# Fitting a nanobody to a SWIM-type domain

The surface in question belongs to a SWIM-type domain-containing protein from the Terrabacteria group. It is mostly helical, mixing greasy and polar side chains from near the start of the chain with others from the far end, where a helix runs out into a short tail.

Target sequence: MSKTSDALLDDPQNARAYRAMMGLIQKQLTVIVFIPGIAWVVNSTMSGKPHEYMVTKNGTWACTCPDFTKRQKPCKHIAAVKLLTEQSV

Starting nanobody (VHH): QVQLVESGGGLVQAEGSLRLSCLVSGDSFGFGLLGWYRQAPGKQREFVARILGDDIITYADSVRGRFTISKDNSKKTLYLQMGSLQPEDTAVYYCRLDGYYSYWGQGTQVTVSS

Residues are numbered sequentially along each chain, with no antibody numbering scheme, and belong to the nanobody unless marked as the target's. The structures and outcomes here are all model predictions, unchecked by experiment. A script chooses the mutations, and each variant is built on and compared with the best design so far. At first that is the starting nanobody, whose position on the target is uncertain, so its residues have no reliable contacts.

## R50S + I56R

What happens when CDR2 loses an arginine at position 50 and gains one in place of Ile56?

Result: The variant is predicted to bind worse. Its placement is still uncertain, so contacts offer no explanation.

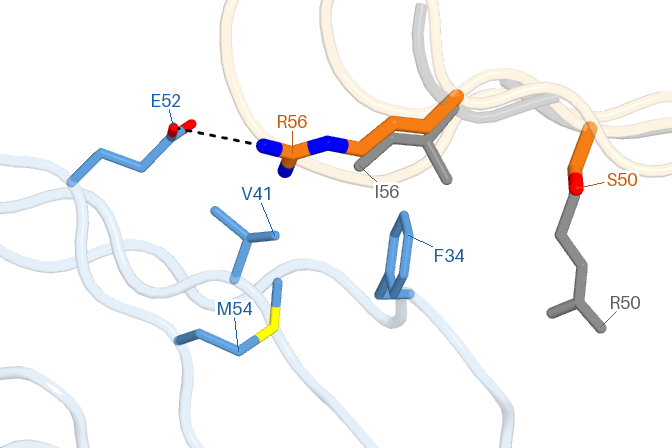
R50S + I56R near the target's Phe34, Val41, Glu52 and Met54, with the old binder overlaid on the new pose, old side chains gray, new ones orange and target residues blue. Dashes in these pictures mark polar contacts in a single prediction; only those that persist from model to model count as bonds in the text.

## D55N + Y101R

Both mutations shift the charge in the positive direction, neutralizing Asp55 in CDR2 and replacing aromatic Tyr101 in CDR3. How does the pair fare?

Result: It scores below the starting design. No dependable pose emerges, and the two effects cannot be separated.

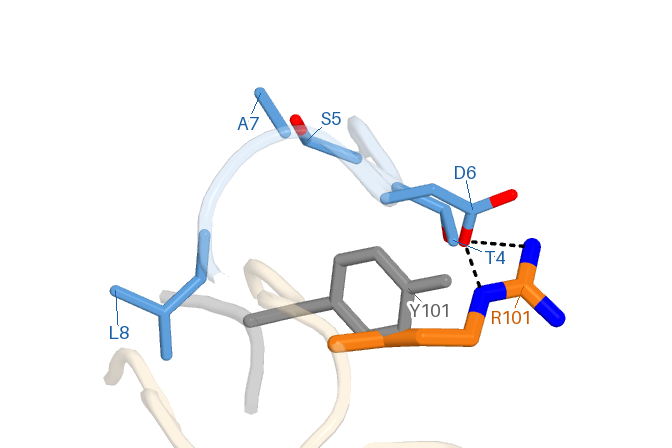
Y101R beside the target's Thr4 through Leu8.

## Y59D + Y100F

What if Tyr59 in CDR2 becomes a small acid while Tyr100 in CDR3 sheds its hydroxyl?

Result: The pair is predicted to be harmless, but no improvement. The interface remains undefined, and the starting design stays.

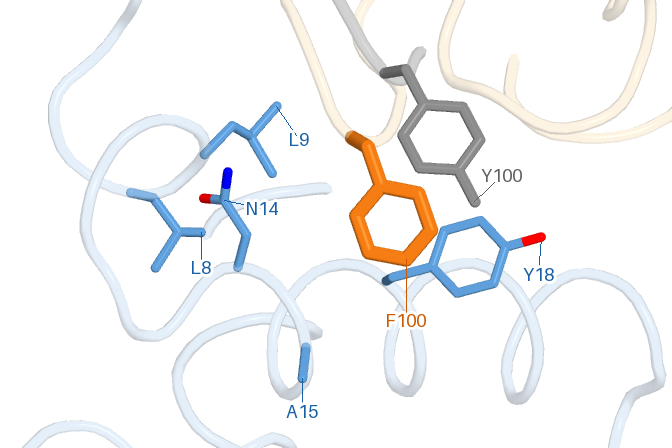
Y100F with the target's Leu8, Leu9, Asn14 and Tyr18.

## G99T

Gly99 lends flexibility to CDR3. What does a branched, polar threonine do there?

Result: It is expected to hurt. Threonine restricts the backbone more than glycine, but without a settled pose the cause is unknown.

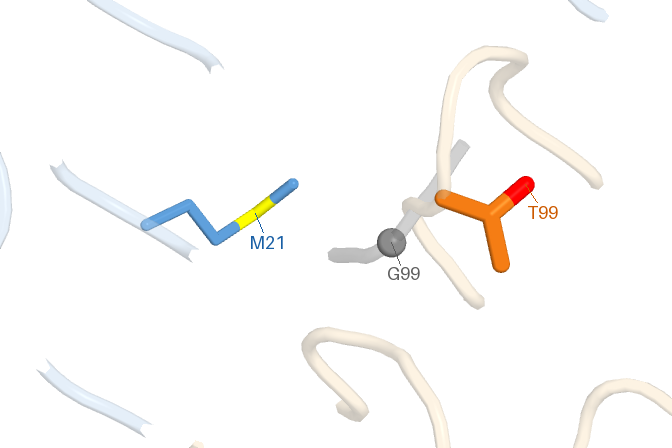
G99T near the target's Met21.

## R96Y + Y101V

How does CDR3 respond when Arg96 trades its charge for a ring and Tyr101 shrinks to valine?

Result: Predicted binding is worse. The nanobody still finds no definite site, and neither mutation can be singled out.

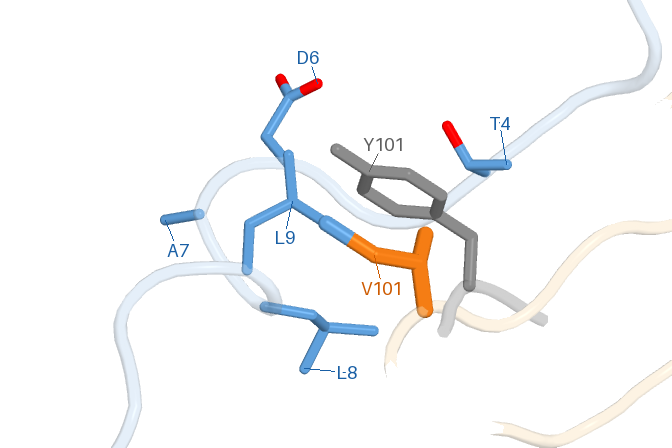
Y101V with the target's Thr4, Asp6, Leu8 and Leu9.

## I56N + D98N

What comes of two asparagines, one replacing greasy Ile56 in CDR2 and one replacing acidic Asp98 in CDR3?

Result: Together they are predicted to be harmful, with no trustworthy interface to show why.

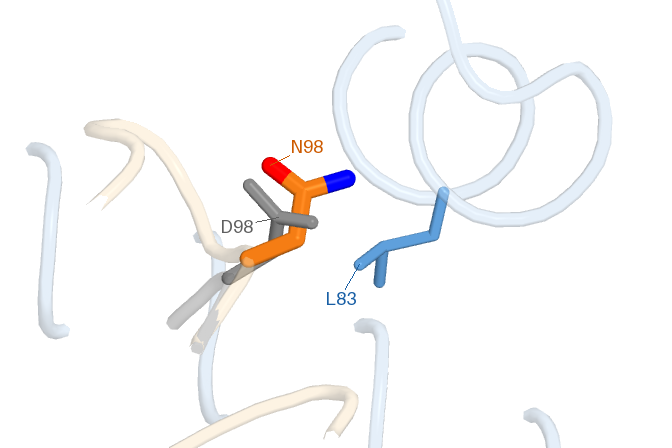
D98N near the target's Leu83, with the old binder overlaid on the new pose.

## G53D

Gly53 in CDR2 has no side chain. What happens when it gains a short, negatively charged one?

Result: The variant scores below the starting design. Its docking is too uncertain to interpret.

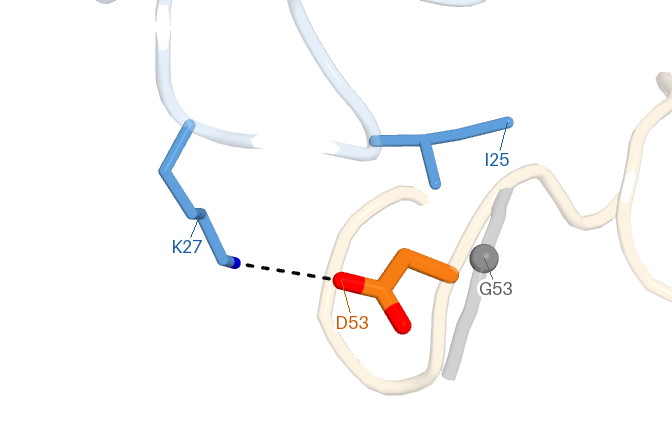
G53D with the target's Ile25 and Lys27.

## R50W

How does a broad tryptophan ring compare with the long, charged Arg50 in CDR2?

Result: Tryptophan is expected to hurt. Again the pose is unresolved and supplies no reason.

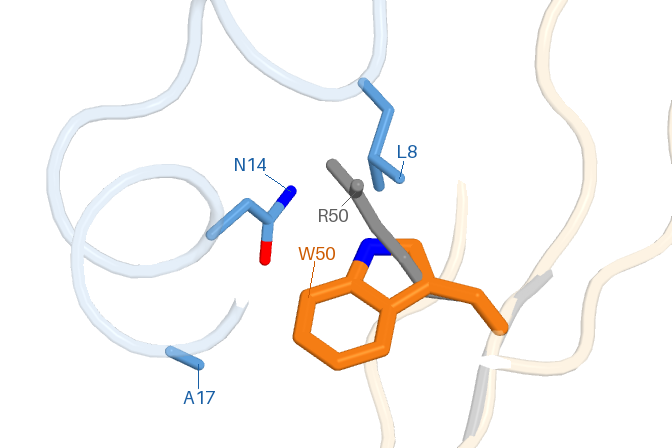
R50W near the target's Leu8, Asn14 and Ala17, with the old binder overlaid on the new pose.

## L33K + T58L

Leu33 in CDR1 turns from greasy to positively charged, and Thr58 in CDR2 from polar to greasy. What does this exchange do?

Result: The variant is predicted to bind far better and becomes the best design so far. The nanobody now has a defined position. Lys33 hydrogen bonds to the backbone of the target's last residue, Val89, and Leu58 rests against the target's Gln87. Arg50 also bonds to the backbone of the target's Leu83, Glu86, Gln87 and Val89.

A helix end and its tail expose carbonyl oxygens, which plausibly suits lysine and arginine. The credit belongs to the pair of mutations, since neither is added alone.

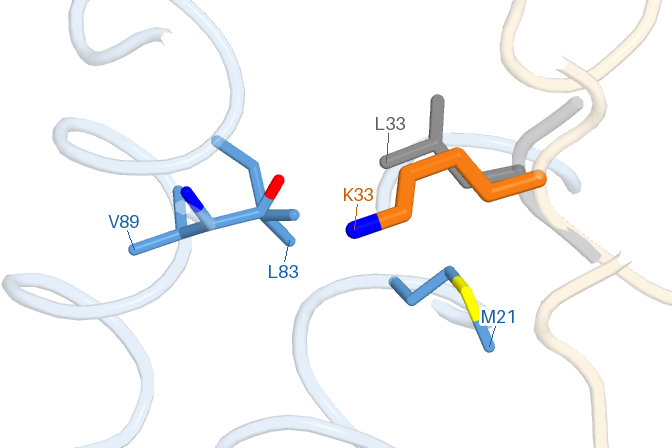
L33K with the target's Met21, Leu83 and Val89.

## G53E

In this pose, Gly53 just grazes the target's Ile25. What does the longer reach of glutamate bring?

Result: Predicted binding is far worse, and the defined pose is lost. A charge may be costly to bury beside the target's isoleucine. That would fit the earlier aspartate too, though neither acid yields contacts that confirm it.

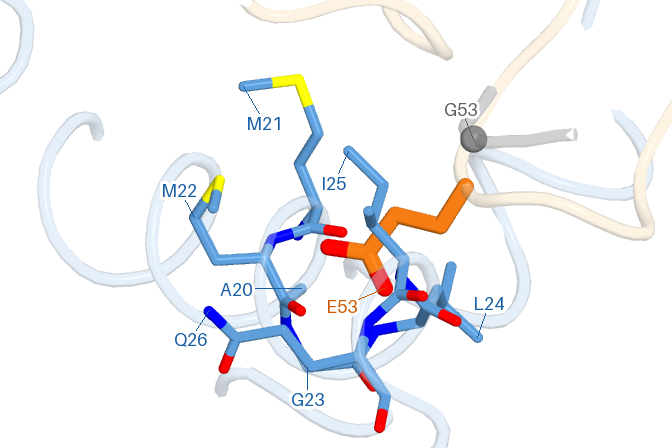
G53E overlaid on the earlier design's pose, with the target's Ala20 through Gln26.

## Y100L + Y101R

Tyr100 lies against the target's Leu9, and Tyr101 against its Ser5 and Asp6. What if leucine and arginine replace these rings?

Result: The variant scores about level with the best design so far and is not kept. The pose shifts, bringing Leu100 against the target's Ser5, Leu8, Leu9 and Tyr18, and Arg101 against its Leu8.

Tyr37 picks up the target's Val89 and Arg50 its Leu84, but Lys33 and Arg50 lose backbone bonds to the tail. The gains and losses may simply cancel.

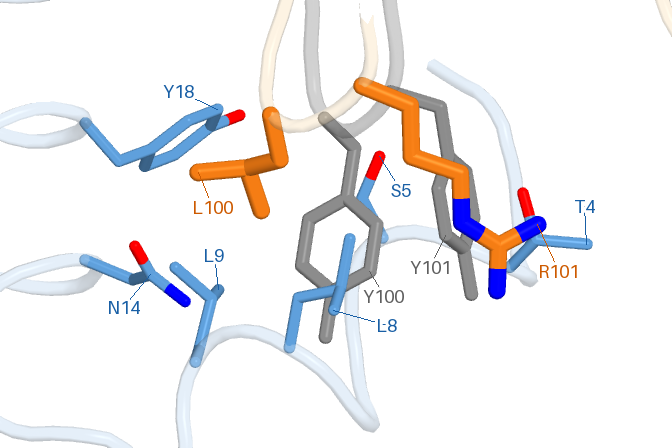
Y100L + Y101R with the target's Ser5, Leu8, Leu9 and Tyr18, the old binder overlaid on the new pose.

## G32I + S102T

Gly32 in CDR1 brushes the target's Met21 and Ile25, while Ser102 in CDR3 skims its Thr4 and Ser5. How do larger side chains fare?

Result: They are predicted to be harmless but bring no gain, so neither is kept. Ile32 nestles among the target's Tyr18, Met21, Met22 and Ile25, Thr102 makes no lasting contact, and Tyr101 reaches the target's Lys3. The contacts do not explain why this extra packing goes unrewarded.

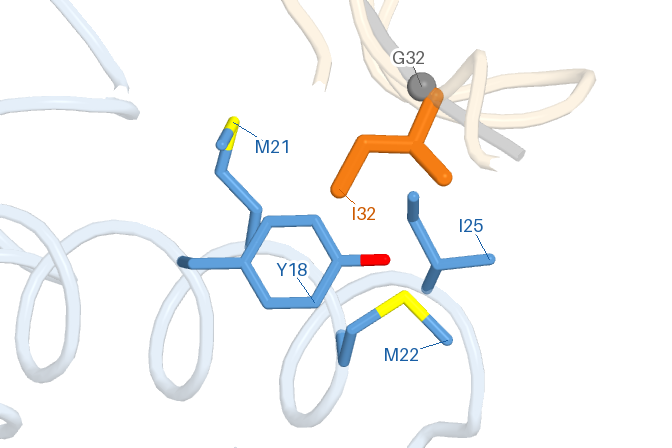
G32I with the target's Tyr18, Met21, Met22 and Ile25.

## K33Y

Lys33 hydrogen bonds to the backbone of the target's Val89. What happens with a tyrosine in its place?

Result: The variant is predicted to bind worse. Tyr33 lies on the target's Met21 and Leu83, and framework residues Tyr37 and Trp104 meet its Val89. However, the lysine's bond is gone, as are those from Arg50 to the target's Gln87 and Val89. Holding the tail's backbone seems to matter more here than added greasy contact.

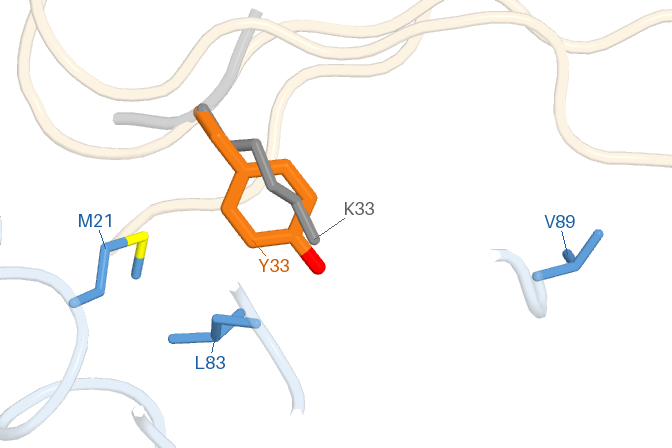
K33Y with the target's Met21, Leu83 and Val89.

## Y101D

Tyr101 still covers the target's Ser5 and Asp6. How does an aspartate do there?

Result: It scores below the best design so far. Asp101 touches the target's Thr4 instead. Tyr37 gains the target's Val89, but Lys33 and Arg50 lose bonds to the tail. The smaller side chain may seat the loop less well, and repulsion from the target's Asp6 could contribute.

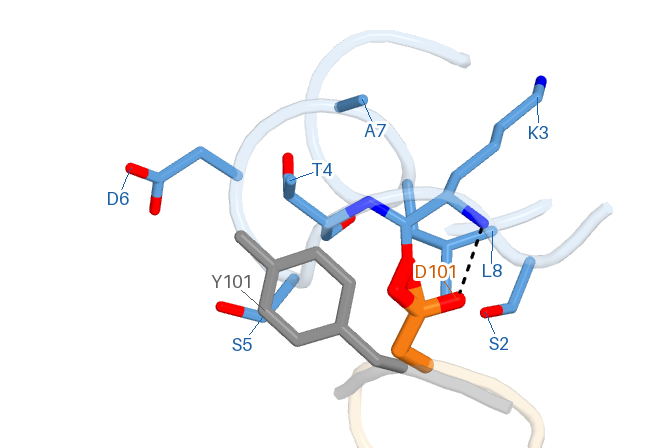
Y101D with the target's Ser2 through Leu8.

## R50H

Arg50 bonds to the backbone of the target's Leu83, Glu86, Gln87 and Val89. What does histidine do in that position?

Result: The mutation is predicted to be harmful. His50 keeps only the bond to the target's Leu83. Lys33 and Leu58 also let go of the tail, although Tyr37 gains the target's Val89. Histidine is shorter and mostly neutral, so it probably cannot match arginine's spread of hydrogen bond donors. Serine and tryptophan, tried earlier, lack that spread too.

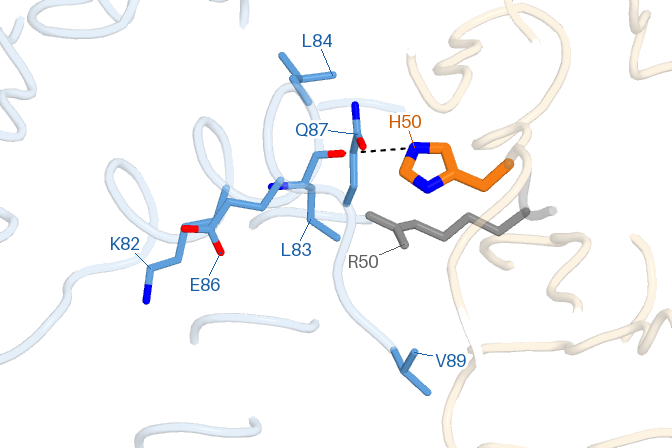
R50H with the target's Leu83, Leu84, Glu86, Gln87 and Val89.

## F31I + G99L

Phe31 in CDR1 only brushes the target's Met22, and Gly99 makes slight contact with its Tyr18 and Met21. What do two aliphatic replacements do?

Result: The pair is predicted to be helpful and is carried forward. The pose shifts, with Ile31 against the target's Met21 and Leu99 against its Ala17, Met21 and Leu83. Lys33 leaves the target's Val89 and takes over the backbone of its Leu83 and Glu86 from Arg50, while Tyr37 bonds to the backbone of its Gln87.

Leucine may fill a greasy gap that the shorter, polar threonine could not. That variant had a different background, though, and Ile31 may contribute here.

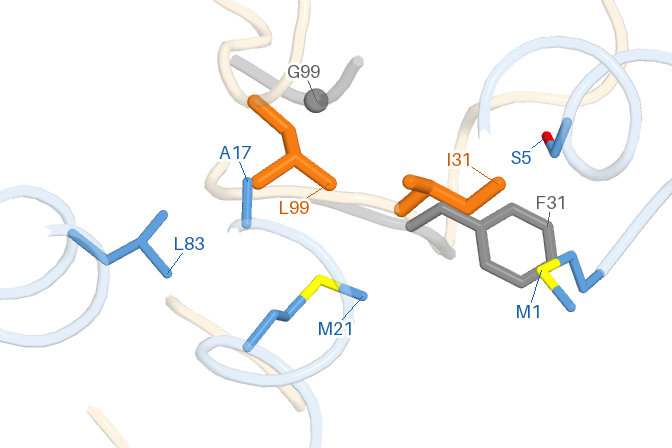
F31I + G99L with the target's Ala17, Met21 and Leu83, the old binder overlaid on the new pose.

## G53Q

Gly53 still makes only glancing contact with the target's Ile25. What does glutamine do here?

Result: This variant scores far above the best design so far and replaces it. Gln53 lies against the target's Ile25. Ile31 gains the target's Leu8, Leu9 and Tyr18, while Tyr100 loses its hold on that same Leu8.

Glutamine has nearly the shape of glutamate without the charge, so it can plausibly cover the isoleucine at a lower cost. The comparison is imperfect, because both acids were tried in earlier designs.

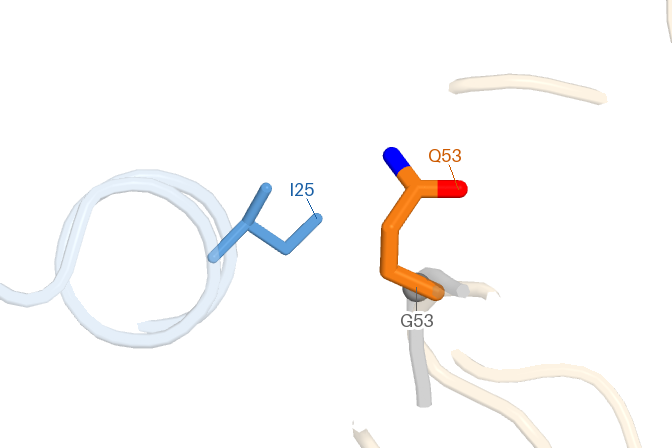
G53Q beside the target's Ile25.

## Y101Q

Tyr101 now uses its backbone to hydrogen bond with the target's Asn14. How does glutamine fare in its place?

Result: It is predicted to bind far worse, and the nanobody no longer docks reliably. Glutamine has the same backbone atoms, so the lost bond is not a sufficient explanation. The ring may help position CDR3, which would fit the absence of any gain from variants with aspartate, valine or arginine here.

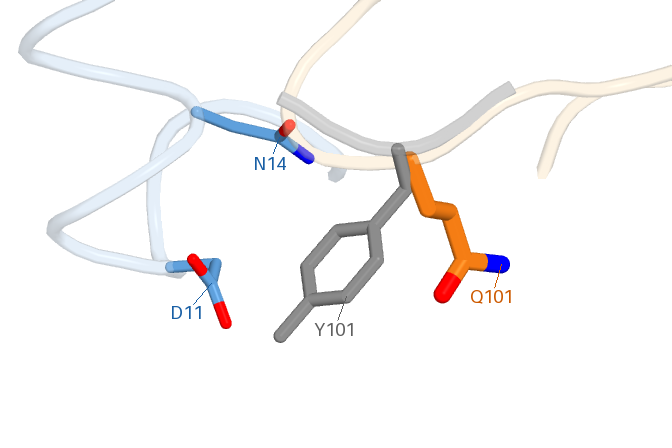
Y101Q overlaid on the earlier design's pose, with the target's Asp11 and Asn14.

## S28I

Ser28 in CDR1 sits just within reach of the target's Leu8. What does a larger, nonpolar isoleucine change?

Result: It is expected to help, and it is kept. Ile28 leans on the target's Thr4 and Ser5, and Leu52 gains the target's Met21, although Ile31 releases its Leu8 and Leu9. The added bulk probably extends the interface along the start of the target's first helix.

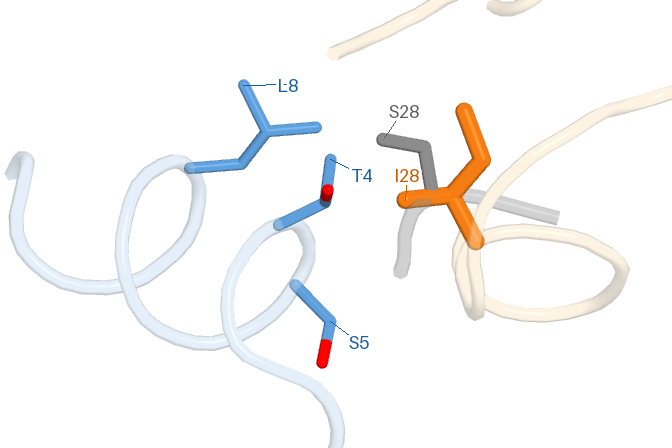
S28I with the target's Thr4, Ser5 and Leu8.

## What the predictions favor for this target

The best design overall carries S28I + F31I + L33K + G53Q + T58L + G99L. It is predicted to bind far better than the starting nanobody, with a confidently modelled interface.

Final sequence: QVQLVESGGGLVQAEGSLRLSCLVSGDIFGIGKLGWYRQAPGKQREFVARILQDDIILYADSVRGRFTISKDNSKKTLYLQMGSLQPEDTAVYYCRLDLYYSYWGQGTQVTVSS

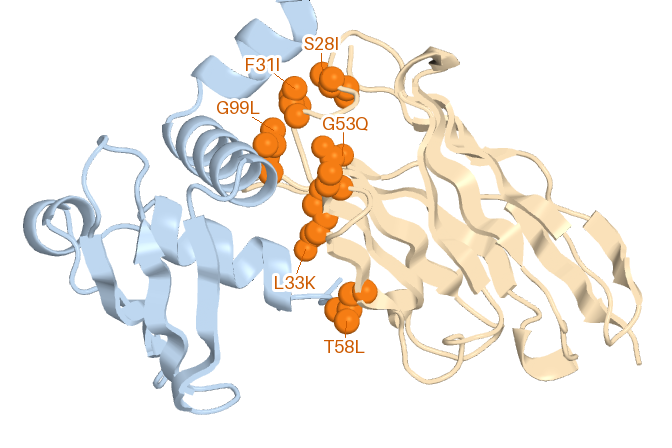
The whole final complex, with the target pale blue, the binder pale orange and side chains that differ from the start as orange spheres.

At the target's C-terminal end, the predictions favor long, positively charged donors that reach the backbone. Lys33 bonds to the target's Leu83 and Glu86, Arg50 to its Leu84, and Arg96 to its Ser88. Tyr37, Arg45, Phe47, Leu58 and Trp104 enclose the tail around the target's Gln87 and Val89.

Along the helices near the target's N-terminus, they favor close, mostly uncharged packing. Ile28 covers the target's Thr4 and Ser5, Ile31 and Leu99 its Tyr18, Leu52 its Met21 and Leu24, and neutral Gln53 its Ile25. Tyr100, Tyr101 and Tyr103 gather around the target's Asn14, while Asp55 forms a salt bridge with its Lys27.

The predictions argue against acids at position 53, aspartate or glutamine in place of Tyr101, and rings in place of Lys33 or Arg50. They favor extra packing most clearly when the nanobody also keeps its hydrogen bonds to the backbone of the target's tail.